Side-chain swaps in a minibinder directed at NusB

The target was the transcription antitermination protein NusB from an unclassified member of the Mycoplasmatales, and the sequence used may represent one domain of it.

Target sequence: MFRLDKRKIFLLYRYYLLDNVTKIENEYDEERIIWLNKFNTKKKYLEERIGVNLKRTFTFSCLPPLEKAILTYSGYEMLFNQNFGYERMIIDQTINFSKAYLEEEKYKYINKVLDLLLNKKKL

Starting minibinder, 73 residues: NEEEIDEKIVKEALKLAKEEFEKNPPSKAELQEFIGFKVIKLAKENGIPGAQLLGARIIDETMEKYEERFVNQ

The predicted pose of the binder on its target:
Amino acid sequence: MFRLDKRKIFLLYRYYLLDNVTKIENEYDEERIIWLNKFNTKKKYLEERIGVNLKRTFTFSCLPPLEKAILTYSGYEMLFNQNFGYERMIIDQTINFSKAYLEEEKYKYINKVLDLLLNKKKL
Amino acid sequence: NEEEIDEKIVKEALKLAKEEFEKNPPSKAELQEFIGFKVIKLAKENGIPGAQLLGARIIDETMEKYEERFVNQ
Repeated sequence: MFRLDKRKIFLLYRYYLLDNVTKIENEYDEERIIWLNKFNTKKKYLEERIGVNLKRTFTFSCLPPLEKAILTYSGYEMLFNQNFGYERMIIDQTINFSKAYLEEEKYKYINKVLDLLLNKKKL
Repeated sequence: NEEEIDEKIVKEALKLAKEEFEKNPPSKAELQEFIGFKVIKLAKENGIPGAQLLGARIIDETMEKYEERFVNQ
């Protein structure tokens, strides 16, 4: 069973917003550090895959930082973190989070991008 | 006036943090996470443009202010 982890989303949000390369081992619990290390092995791949699913006028690098964090967090959890069969639950929880924290209607494009990302996994 | 709205949002987030962590002092990370998301949500609810960017600025600026209040020295 999957449960969205706001703490991991915040970790990525801080990273994207501040370009922060600080030592995090003293600030975060071991679970999040291990998770981040695993996430980092897929980070560039996720950013590229998300980028190709954006509208032509947008690039991943130009997205606001919380949106970057939401998309890469959910992409990682769906594709690489042993959540087989929970992909729709991940998207649903991500959309609920997006409705709560993003500007009006932004959750709609989040839903579309994650759905596209998931469909290509089935190939 | 924009400065006054931002200060009101920060003050509300700090009040909520005090209530949340009254009995169990937070780590620095826990405090950043709580205040950051609370500011983003409050800014969004009040129609403040750039809500995602406001949270980060406030996270960085407020951590040193709260060291004495939430962390035993």

The site comprised a helical stretch of the target bearing Lys6, Arg7, Phe10, Tyr13, Arg14 and Leu17, together with the regions from Asn26 to Arg32, Pro64 to Leu66 and Phe97 to Glu103. The binder faced it mainly with its second and third helices. All structures and changes in binding were predicted by computation, and none was checked experimentally. Each trial was built on, and compared with, the best design so far, called the incumbent. Swapped residues always belong to the binder.

1. Swapping Glu33 to Arg and Phe37 to Met, both in helix 2, was predicted to impair binding severely. Glu33 had formed a salt bridge with target Arg32, while Phe37 had rested against the target's Lys6, Phe10, Phe97 and Tyr101. The variant could not be placed reliably. Charge repulsion and loss of the aromatic ring were both plausible causes.

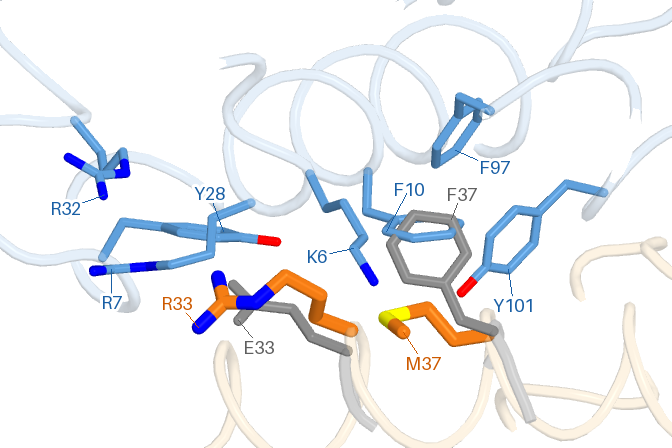
Glu33 to Arg and Phe37 to Met near target Arg7, Phe10, Arg32 and Tyr101, with old side chains in gray, new ones in orange and target residues in blue. In every panel, a dashed line is a polar contact in that particular model; the text goes by what most predictions agree on, which may be fewer bonds.

2. A large predicted loss of binding followed the swaps Ile40 to Ala and Lys41 to Met. These helix 2 residues had lain against target Tyr13 and Tyr101, respectively. Alanine offers less nonpolar surface and methionine lacks lysine's charge, but no dependable complex emerged and neither swap could be singled out.

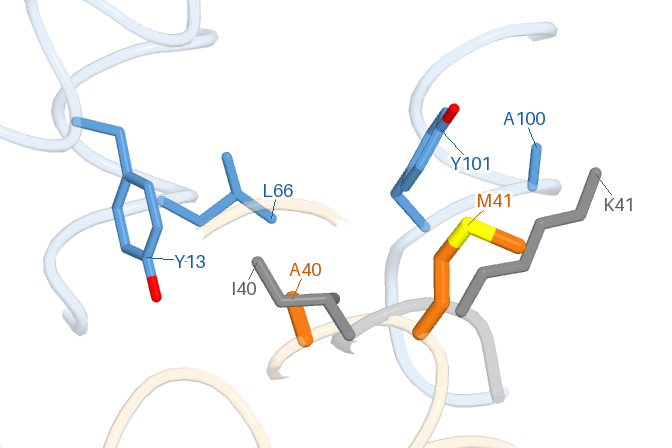
Ile40 to Ala and Lys41 to Met, with target Tyr13, Leu66 and Tyr101.

3. Gln52 to Leu, in the loop before helix 3, was predicted to weaken binding greatly. The glutamine had touched target Pro64 and Leu66 and hydrogen-bonded to Glu67 and the Leu66 backbone. Leucine's side chain cannot form such bonds, which may explain why its binding arrangement remained uncertain.

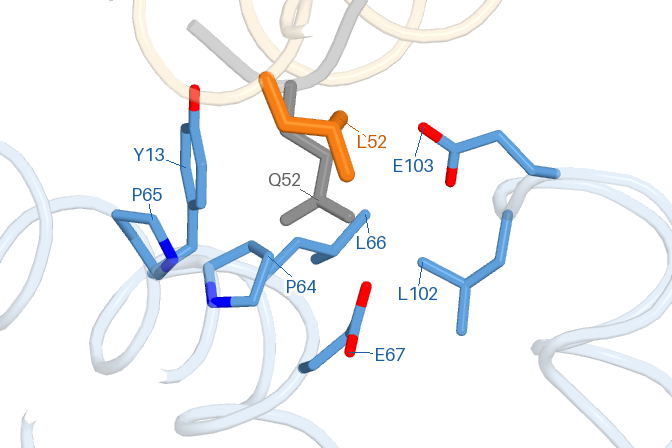
Gln52 to Leu beside target Pro64, Leu66 and Glu67.

4. Together, Gln32 to Asp and Lys44 to Arg in helix 2 were predicted to impair binding. Gln32 had contacted target Phe10 and hydrogen-bonded to Arg14, and Lys44 had bonded to the target backbone at Lys99 and Ala100. Without a trustworthy model of the variant, the loss could not be assigned to either position.

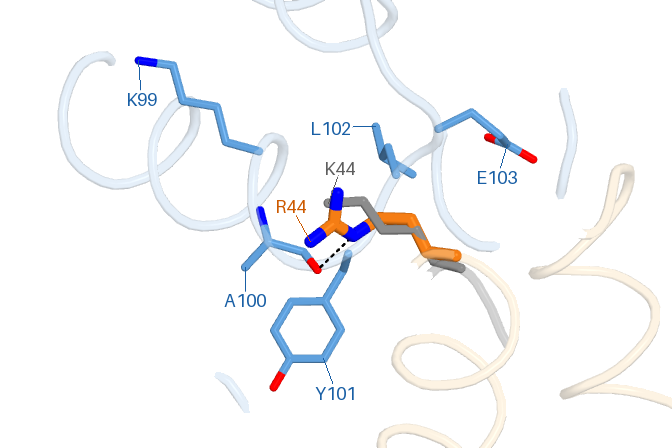
Lys44 to Arg near target Lys99, Ala100 and Tyr101.

5. With Phe37 changed to Tyr, predicted binding fell sharply. No convincing placement was found, although the swap added only a hydroxyl. The largely aromatic surroundings formed by target Phe10, Phe97 and Tyr101 perhaps offered that group neither room nor a partner.

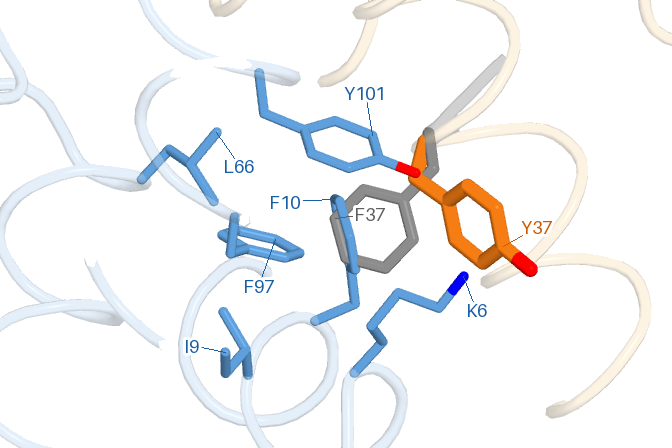
Phe37 to Tyr among target Phe10, Phe97 and Tyr101.

6. Glu30 to Asp in helix 2, with Gly55 to Gln in helix 3, was predicted to improve binding, and the variant became the incumbent. Glu30 had made no lasting contact, whereas Asp30 formed a salt bridge with target Arg32. Gly55 had grazed target Tyr13, and Gln55 found no regular partner. Elsewhere, binder Glu33 exchanged its bridge to Arg32 for a hydrogen bond to the target's Arg7 backbone, binder Ile40 reached target Tyr101, and binder Gln52 lost its bond to target Glu67. The new bridge was an attractive explanation, although this trial did not separate the swaps.

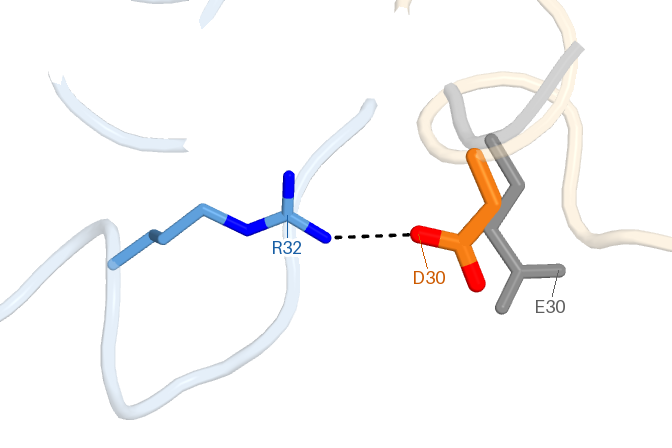
Glu30 to Asp beside target Arg32.

7. Ala17 to Gly, in helix 1, was predicted to impair binding heavily. The alanine had no persistent contact with the target, so the interface did not explain the result or the variant's ill-defined placement. Glycine favors helices less than alanine and may have destabilized the binder's fold.

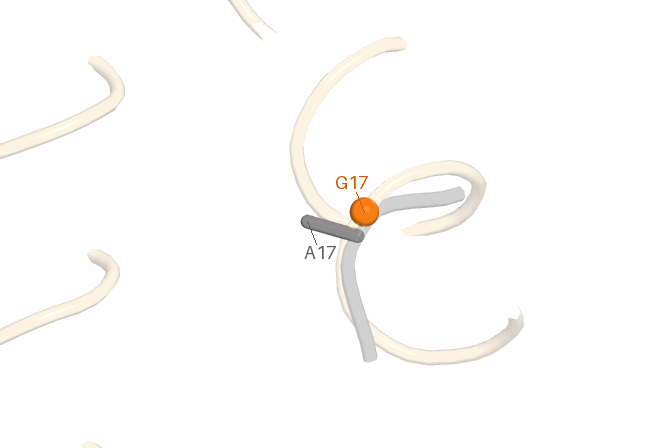
Ala17 to Gly, with no target residue near enough to be drawn.

8. Replacing Ala29 with Trp in helix 2 lowered predicted binding. Tryptophan kept alanine's contact with target Tyr28 and also reached Glu27. Binder Asp60 gained a salt bridge with target Arg14, but binder Gln32 lost its hydrogen bond to that arginine. The added bulk may have disturbed the seating of the helix.

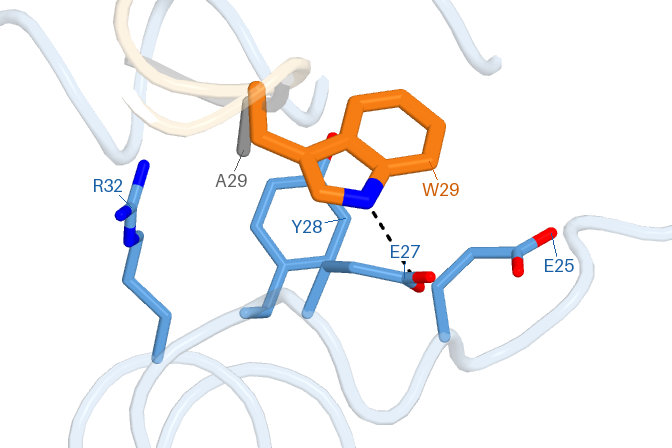
Ala29 to Trp near target Glu27 and Tyr28.

9. Lys41 to Ser was also predicted to impair binding. Lysine had lain against target Tyr101, which serine scarcely reached. Its long chain probably covered the ring in a way that a short polar residue could not.

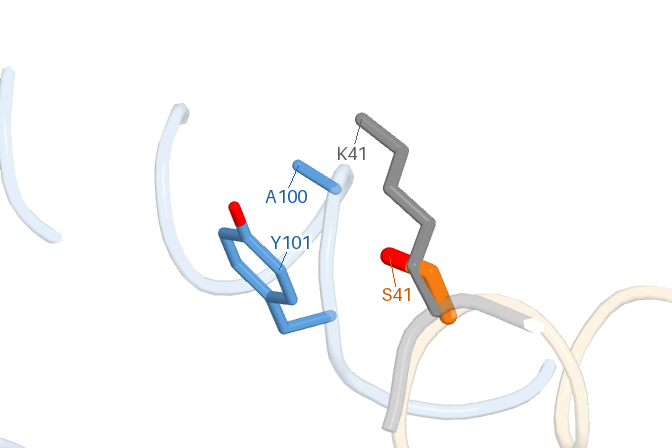
Lys41 to Ser beside target Ala100 and Tyr101.

10. For Ala56 to Arg in helix 3, the prediction was weaker binding. Both residues touched target Leu17, so the contacts gave no clear reason. A large charged group may have suited this nonpolar neighbor less well than a methyl.

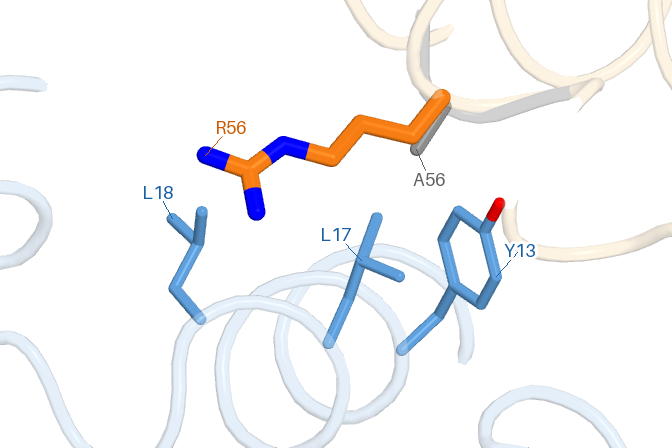
Ala56 to Arg near target Tyr13, Leu17 and Leu18.

11. Glu33 to Thr was predicted to improve binding and was carried forward. Threonine kept the packing against target Arg7 and Phe10 but gave up the hydrogen bond to the Arg7 backbone. Binder Gln32 gained a hydrogen bond to target Tyr28, and binder Phe37 reached target Ile9. A compact, uncharged residue perhaps let helix 2 settle more favorably.

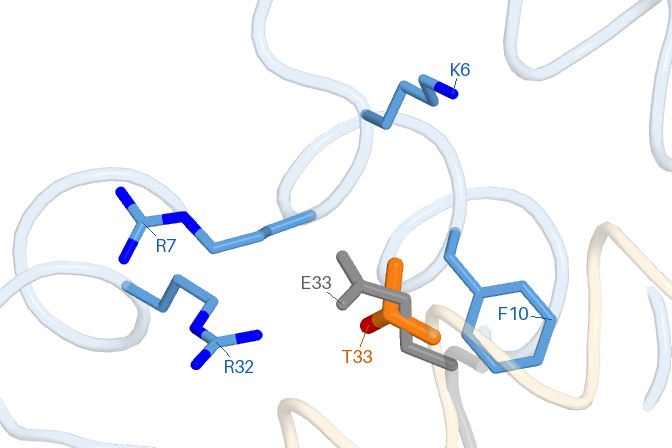
Glu33 to Thr with target Arg7, Phe10 and Arg32.

12. Combining Phe37 to Met with Ile59 to Glu in helix 3 was predicted to cost a great deal of binding. Phe37 had occupied its aromatic cluster, and Ile59 had brushed target Phe10 and Tyr13. The resulting complex was too uncertain to interpret. Removing the ring or bringing a charge near those target aromatics could each have been responsible.

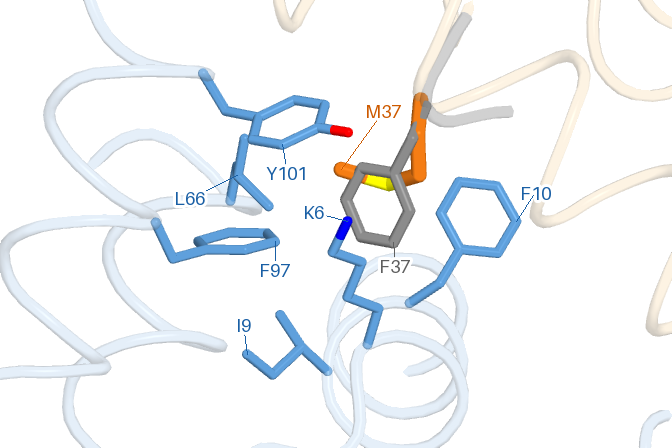
Phe37 to Met among target Ile9, Phe10, Phe97 and Tyr101.

13. Ala29 to Lys with Ala56 to Ser was predicted to impair binding markedly. Lys29 touched target Glu27 as well as Tyr28, while Ser56 only skimmed target Arg14, Leu17 and Leu18, in place of alanine's packing on Leu17. Binder Gln32 lost its hydrogen bonds to target Arg14 and Tyr28. This recalled the disturbance seen with Trp29, but the serine may also have contributed.

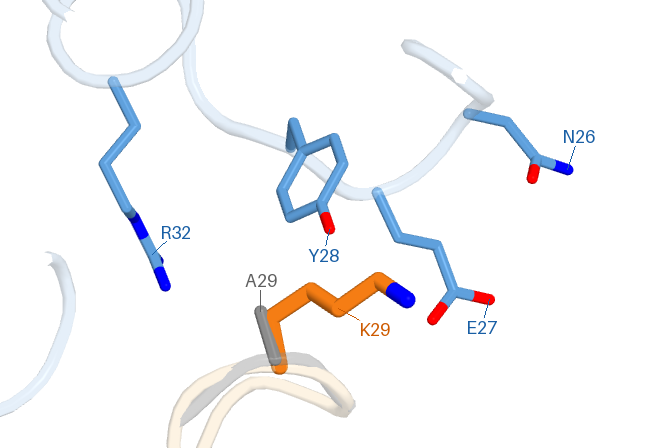
Ala29 to Lys near target Glu27 and Tyr28.

14. Returning Asp30 to Glu produced a steep drop in predicted binding. The longer side chain formed a salt bridge with target Arg7 instead of Arg32, and binder Gln32 no longer packed against target Arg14. Since the charge was unchanged, reach and choice of partner appeared to matter, supporting a role for Asp30 in the gain of trial 6.

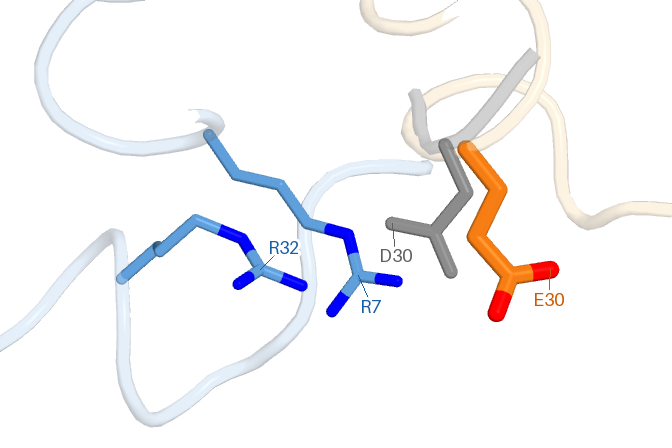
Asp30 to Glu with target Arg7 and Arg32.

15. Asp30 to Phe was predicted to impair binding severely, and left no credible bound arrangement. Phenylalanine could not replace the salt bridge to target Arg32, again suggesting a need for a short acidic residue.

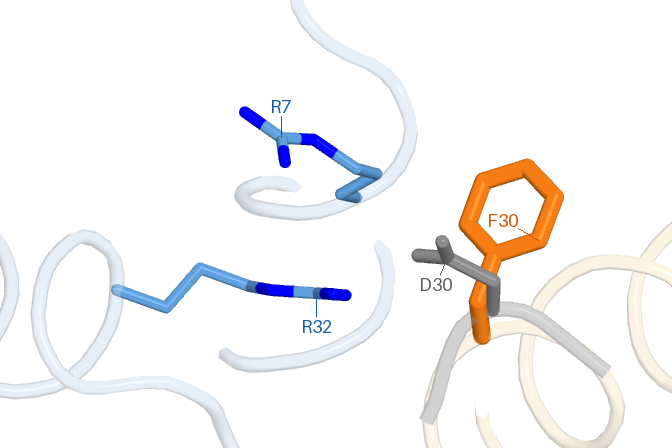
Asp30 to Phe, laid onto the earlier design's pose, with target Arg7 and Arg32.

16. Predicted binding was much weaker after the swap of Phe37 to Asn. The variant's position on the target was unresolved. A small polar amide was presumably a poor substitute for a ring that had touched target Ile9, Phe10, Phe97 and Tyr101.

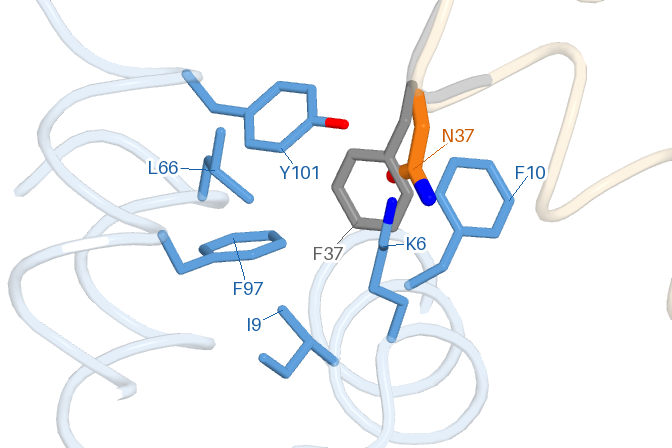
Phe37 to Asn, laid onto the earlier design's pose, among target Ile9, Phe10, Phe97 and Tyr101.

17. Phe37 to Val was likewise predicted to impair binding greatly. Valine is nonpolar but short and branched, and it too yielded no reliable complex. Taken with tyrosine and asparagine, this implied that the cluster required phenylalanine's size and shape as well as its hydrophobicity.

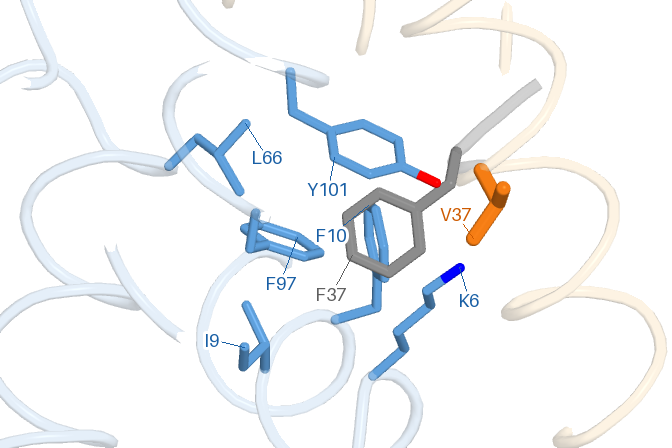
Phe37 to Val among target Ile9, Phe10, Phe97 and Tyr101.

18. Gln32 to Asp, on its own, was predicted to improve binding substantially and was retained. Aspartate kept the contact with target Phe10, turned the hydrogen bond with Arg14 into a salt bridge, and bonded to Asn26 instead of Tyr28. In helix 3 of the binder, Asp60 also bridged to target Arg14, and Ile59 packed against target Phe10 and Tyr13. Charge pairing around Arg14 probably drew both helices into a better fit. The loss in trial 4 may therefore have come from Arg44, although that design also lacked the swaps accepted since.

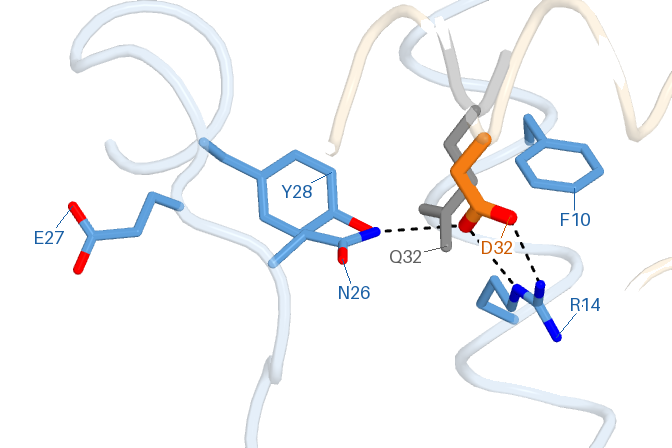
Gln32 to Asp with target Phe10, Arg14, Asn26 and Tyr28.

The last incumbent was the best design overall, carrying Glu30 to Asp, Gln32 to Asp, Glu33 to Thr and Gly55 to Gln. Its interface was modelled with confidence, and it was predicted to bind far better than the starting design.

Final sequence: NEEEIDEKIVKEALKLAKEEFEKNPPSKADLDTFIGFKVIKLAKENGIPGAQLLQARIIDETMEKYEERFVNQ

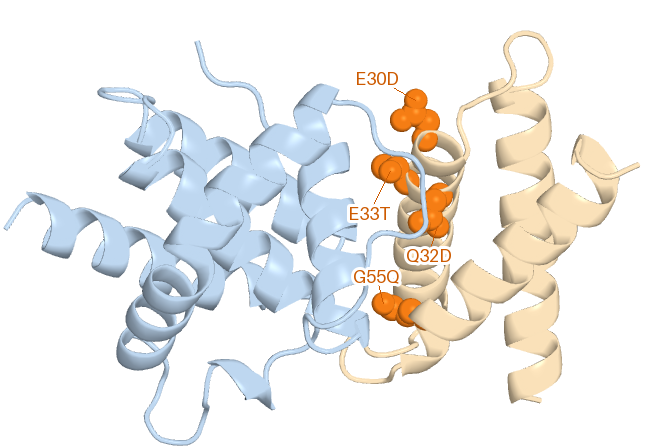
The whole final complex, with the target in pale blue, the binder in pale orange and side chains that differ from the start as orange spheres.

The predictions favored a binder with a nonpolar center flanked by short acidic residues. At the center, binder Phe37 fitted the target's aromatic cluster, supported by Ile40 and Ile59 against target Tyr13 and the long chain of Lys41 against target Tyr101. On the flank, binder Asp30 paired with target Arg32, and binder Asp32 and Asp60 with target Arg14, while a compact Thr33 lay against target Arg7 and Phe10. Binder Lys44 hydrogen-bonded to the target backbone around Ala100, though its swap was never tested alone. Alanine was preferred at binder positions 29 and 56. The predictions argued against replacing Phe37, lengthening Asp30 or removing its charge, shortening Lys41, adding bulk at 29 or 56, or introducing leucine at 52 or glycine at 17.